Mutating an antibody Fv against a Campylobacter HicA family toxin

The target is a type II toxin-antitoxin system HicA family toxin from Campylobacter, possibly a single domain of it: MITKDNLKQVLENLGFKNKNENYVKTINNYTLLIDYKNQSINYPKEIKIHDKTTSNFSHPENFVVFECVHRLLEKGYKAEHLELEPKWNLGRDKKRW

The starting Fv, numbered sequentially along each chain, is: VH: EVQLQQSGGELAKPGASVKMSCKSSGYTFTDYDMHWAKQAAGAGLEWIGYIDPEDGDTAYNAAFKGKATLAADKSSSTAYMAAAALTSEDSAVYYCARLSGDDGAYWGQGTTLTVSS VL: DVLMTQAPLTLPVSLGDQASISCRSSQAYISRSGDFPLEWYLQKPGQSPALLIYKASNRASGVPDRFSGSGSGTDFTLKISRVEAEDLGVYYCFQRMQTPYTFGGGTKLEIK

All structures and binding effects here are computed, not measured.

1. Light-chain R32, in CDR-L1, forms salt bridges with target D51 and E85, hydrogen-bonds to T53 and lies against T54, E61 and V65. What does R32G do? Prediction: It is expected to reduce affinity, so the start remains the parent sequence. No reliable binding pose emerges. Glycine offers neither charge nor reach, which suggests that arginine anchors the loop in this acidic patch.

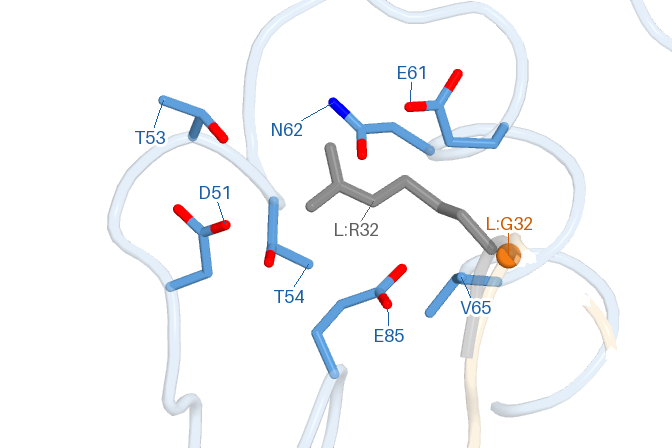
Light-chain R32G (old side chain gray, new orange) near target D51, T53, E61 and E85 (blue). Throughout, dashed lines are the polar contacts of just the one model drawn; the description keeps to bonds found in a majority of the models.

2. Heavy-chain G101, in CDR-H3, grazes target G91, and light-chain Q27, in CDR-L1, rests on target H81. How does G101L with Q27T compare? Prediction: It ranks better and becomes the parent sequence. L101 meets target L90, and its backbone hydrogen-bonds to D93, while T27 shifts to target E83. Heavy-chain D33 and D52 engage target R92, giving up a like-charge encounter with D93 and a salt bridge with K94, respectively. The leucine pairing may help, but neither mutation is isolated.

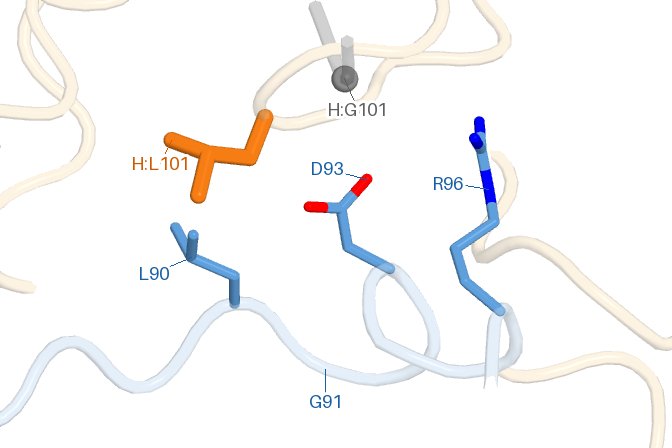
Heavy-chain G101L with target L90, G91, D93 and R96.

3. Light-chain T27 touches target E83, and light-chain Y29 lies against target E83, P86 and W88. What follows from T27H with Y29F? Prediction: The pair is predicted to be neutral and is not kept. H27 reaches target H81, and F29 retains the tyrosine's partners, so the hydroxyl seems dispensable here. Heavy-chain D102 gains a salt bridge with target R96, perhaps offsetting lost packing around R92.

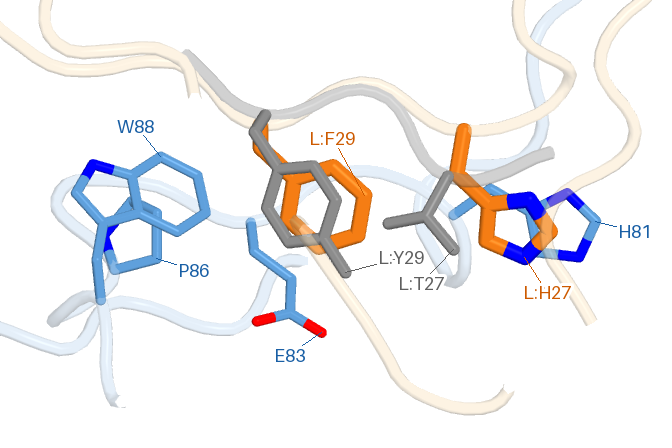
Light-chain Y29F and T27H with target H81, E83, P86 and W88.

4. Heavy-chain D52, in CDR-H2, forms a salt bridge with target R92. Can D52E stand in for it? Prediction: The variant is a poorer predicted binder and is dropped. E52 loses the bridge and only skims target G91. The charge is unchanged, so the extra methylene probably misplaces the carboxylate.

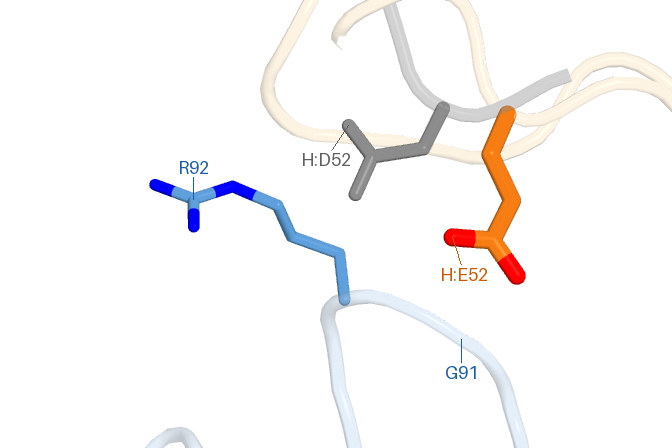
Heavy-chain D52E with target G91 and R92.

5. Heavy-chain L101 contacts target L90 and D93, while light-chain Y29 contacts target E83, P86 and W88. What if L101F and Y29F are combined? Prediction: This ranks worse, and the parent sequence stays. The complex cannot be placed with confidence. Y29F was tolerated in variant 3, which casts some suspicion on L101F, but its companion mutation differed there.

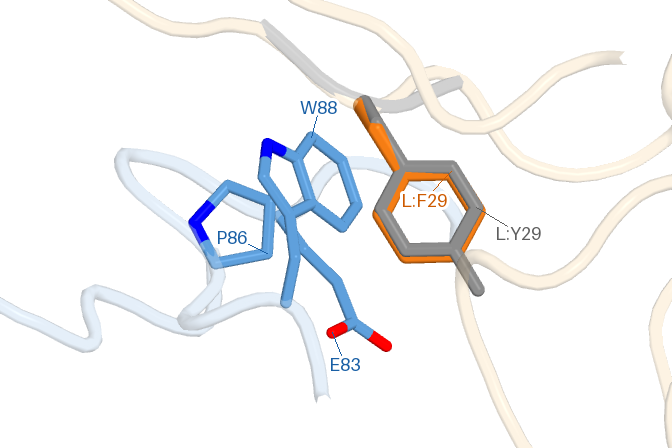
Light-chain Y29F with target E83, P86 and W88.

6. Heavy-chain L99, in CDR-H3, has no stable target partner, whereas light-chain S31 hydrogen-bonds to target E85. How do L99N and S31D fare together? Prediction: They are predicted to be deleterious and are discarded. No dependable pose is found. Aspartate beside E85 could repel it, although L99N may also contribute.

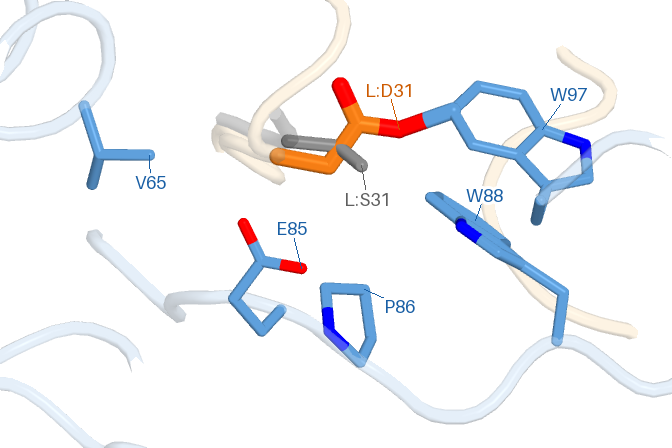
Light-chain S31D with target V65, E85, P86, W88 and W97.

7. Light-chain F36, in CDR-L1, leans on target W88. What is the effect of F36G? Prediction: Affinity is expected to fall, so the parent sequence stands. The pose becomes uncertain. Glycine removes an aromatic contact and may loosen the loop, at least in this sequence context.

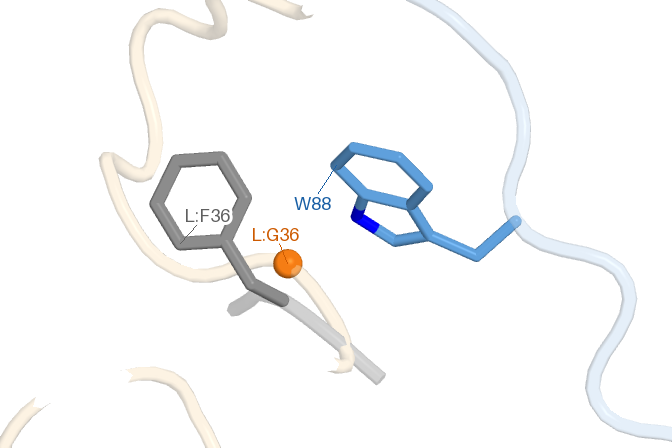
Light-chain F36G with target W88.

8. Heavy-chain E54, in CDR-H2, lies against target R92. Light-chain I30 nestles among target V65, C68, L72, L82 and L84, with backbone hydrogen bonds to E83 and E85. Where does E54Q with I30L rank? Prediction: It ranks worse and is set aside. Q54 only brushes R92. L30 keeps the backbone bonds but trades V65 and L82 for V69, and light-chain S31 loses its bond to target E85. Either the lost charge or the altered branching could be responsible.

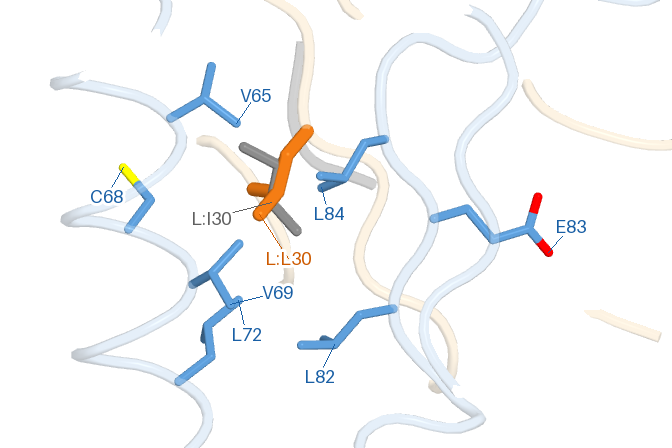
Light-chain I30L with target V65, C68, V69, L72, L82 and L84.

9. Light-chain T27 touches target E83, and light-chain F36 touches target W88. What happens when T27H accompanies F36G? Prediction: The result is a better predicted binder and the new parent sequence. H27 settles against target H81, while G36 is left with only a glancing contact to W88. F36G alone ranked worse and T27H with Y29F was neutral, so the benefit appears to depend on the combination. The contacts do not explain why.

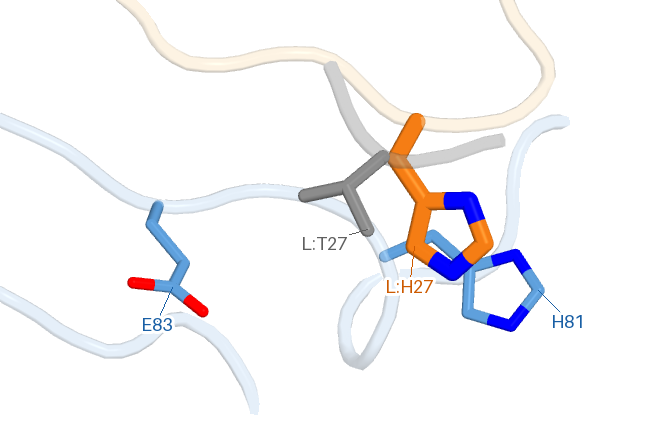
Light-chain T27H with target H81 and E83.

10. Light-chain H27 rests on target H81, and light-chain Y29 on target E83 and W88. What comes of H27M with Y29S? Prediction: The pair is expected to reduce affinity sharply and is rejected. No credible pose remains. Position 27 has accommodated several residues, so losing the ring at 29 is the likelier cause, though it is not isolated.

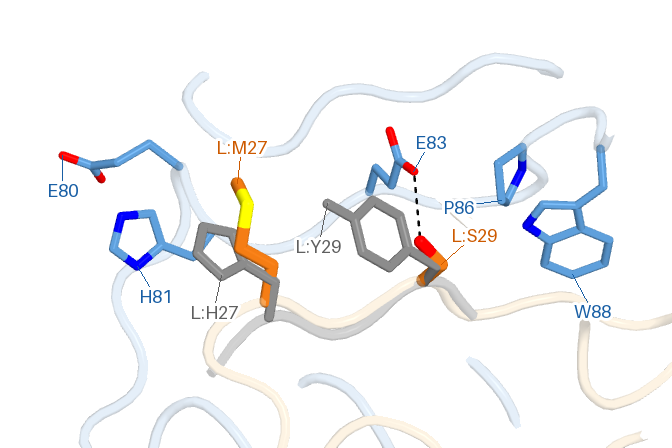
Light-chain Y29S and H27M with target H81, E83, P86 and W88.

11. Heavy-chain L101 contacts target L90 and D93, and light-chain S31 hydrogen-bonds to target E85. How does L101W with S31N perform? Prediction: It ranks about level, leaving the parent sequence in place. W101 spreads across target W88, L90 and W97, while N31 touches E85 without the hydrogen bond. Gain and loss may cancel. Evidently a large ring can fit at 101, so bulk alone is unlikely to explain variant 5.

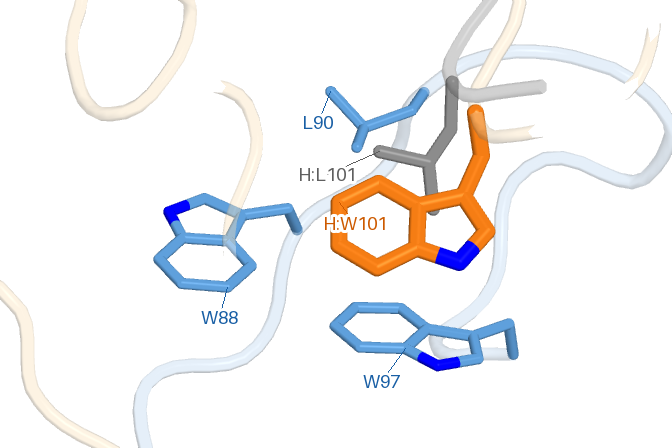
Heavy-chain L101W with target W88, L90 and W97.

12. Light-chain D35, in CDR-L1, makes no lasting target contact. Does D35N matter? Prediction: It is expected to enhance affinity and enters the parent sequence. N35 just grazes target W88, and light-chain S31 now sits snugly against target E85. Removing negative charge from a loop that binds an acidic surface may help, but the contacts offer little explanation.

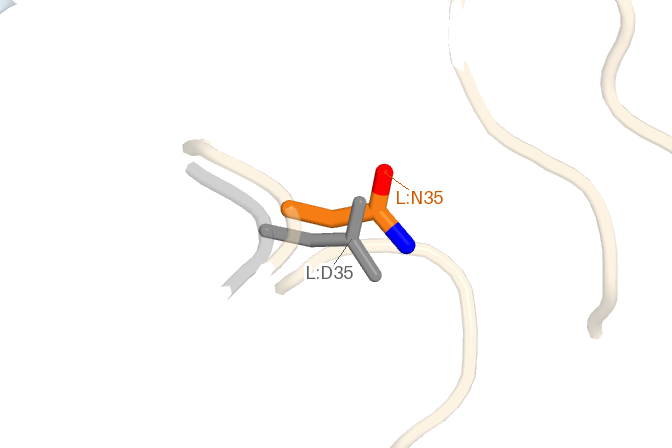
Light-chain D35N, with no target residue near enough to be drawn.

13. Heavy-chain D33, in CDR-H1, now lies against target G91. What does D33N change? Prediction: It is predicted to be neutral and is not retained. N33 makes only faint contact with target L90, G91 and D93. The aspartate has no salt bridge in this parent sequence, so its charge probably contributes little here.

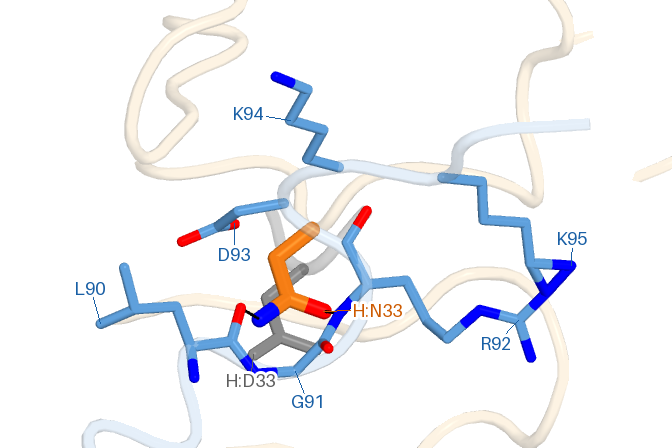
Heavy-chain D33N with the target stretch from L90 to K95.

14. Heavy-chain Y32, in CDR-H1, skims target R92 and R96, while light-chain I30 sits among target V65, C68, L72 and L84. How does Y32H with I30Q compare? Prediction: It is a far poorer predicted binder and is dropped. H32 meets target D93. Q30 preserves the backbone bonds but keeps only C68 of its hydrophobic neighbors. A polar amide in this nonpolar pocket is the probable cost, although Y32H cannot be excluded.

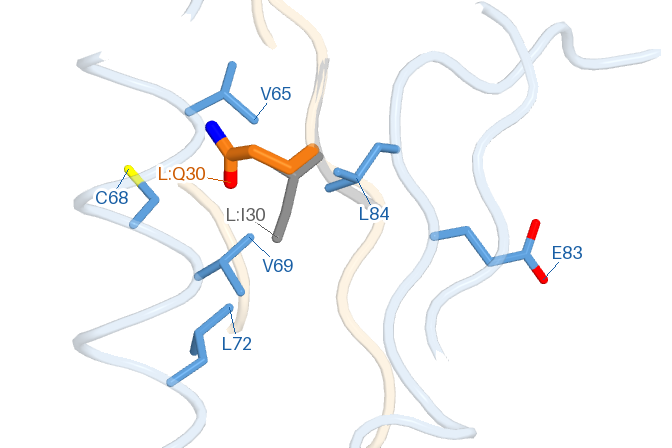
Light-chain I30Q with target V65, C68, V69, L72 and L84.

15. In the current parent sequence, neither heavy-chain L99 nor L101 holds a steady target contact. What do L99P and L101D do together? Prediction: They are predicted to be beneficial, and both are carried forward. P99 lies against target R96 and W97, while D101 has no stable partner. Heavy-chain D33 gains a salt bridge and Y50 a hydrogen bond with target R96, and heavy-chain H35 meets target W97. Proline may shape CDR-H3 to receive the target's tail, but the two mutations cannot be credited separately.

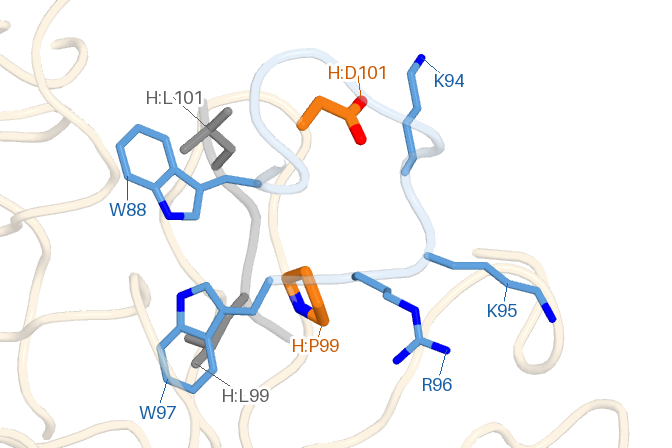
Heavy-chain L99P and L101D with target W88, K94, K95, R96 and W97.

16. Heavy-chain Y50, in CDR-H2, lies along target R96 and hydrogen-bonds to it. What is the effect of Y50R? Prediction: Expected affinity is about unchanged, and the parent sequence stays. R50 brings a like charge near R96, and heavy-chain D33 loses its salt bridge. These changes look unfavorable, so the contacts do not account for the tie.

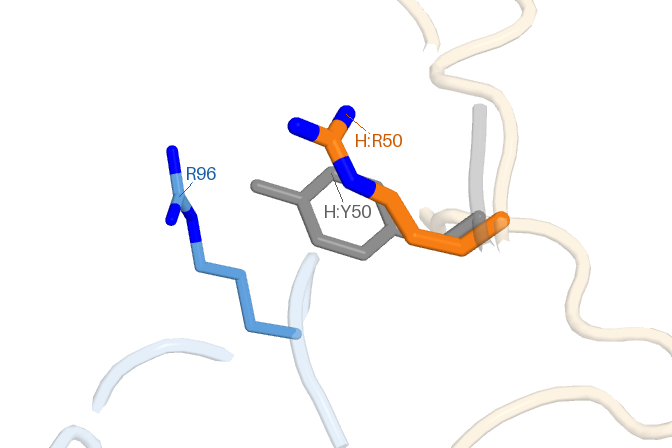
Heavy-chain Y50R with target R96.

The best design is variant 15, which ranks far better than the start and has a moderately confident predicted interface. It carries heavy-chain L99P and G101D with light-chain Q27H, D35N and F36G: VH: EVQLQQSGGELAKPGASVKMSCKSSGYTFTDYDMHWAKQAAGAGLEWIGYIDPEDGDTAYNAAFKGKATLAADKSSSTAYMAAAALTSEDSAVYYCARPSDDDGAYWGQGTTLTVSS VL: DVLMTQAPLTLPVSLGDQASISCRSSHAYISRSGNGPLEWYLQKPGQSPALLIYKASNRASGVPDRFSGSGSGTDFTLKISRVEAEDLGVYYCFQRMQTPYTFGGGTKLEIK

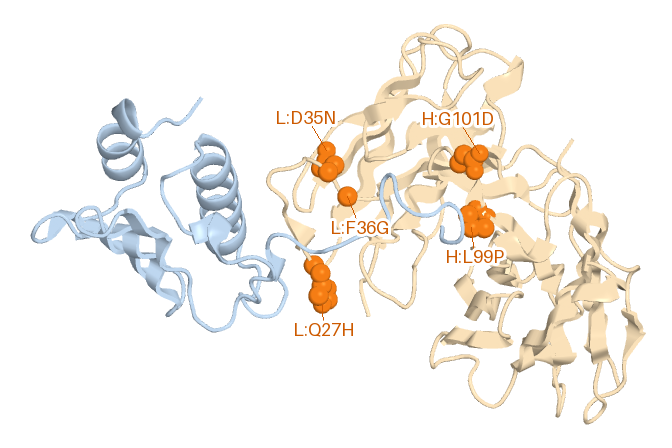
The final complex, with the target pale blue, the binder pale orange and side chains that differ from the start as orange spheres.

The predictions favor an interface built on CDR-L1, where the backbone of light-chain A28 and I30 pairs with target H81, E83 and E85. The side chains that suit it are arginine at light-chain 32 for target D51 and E85, isoleucine at 30 for the pocket of V65, C68 and L84, and an aromatic ring at 29 against W88. They also favor a small hydrogen-bonding residue at light-chain 31 and neutral asparagine at 35. Glycine at 36 is favored only in combination with histidine at 27.

The target's tail provides a second site. Target W97 is enclosed by heavy-chain H35, P99 and W107 and light-chain F94 and R96. Target R96 meets heavy-chain D33 and Y50, though the tie in variant 16 suggests those bonds are not essential.

The predictions argue against removing light-chain R32 or lengthening heavy-chain D52 to glutamate. On the weaker evidence of paired mutations, they also disfavor a polar residue at light-chain 30, loss of the ring at 29 and negative charge at 31.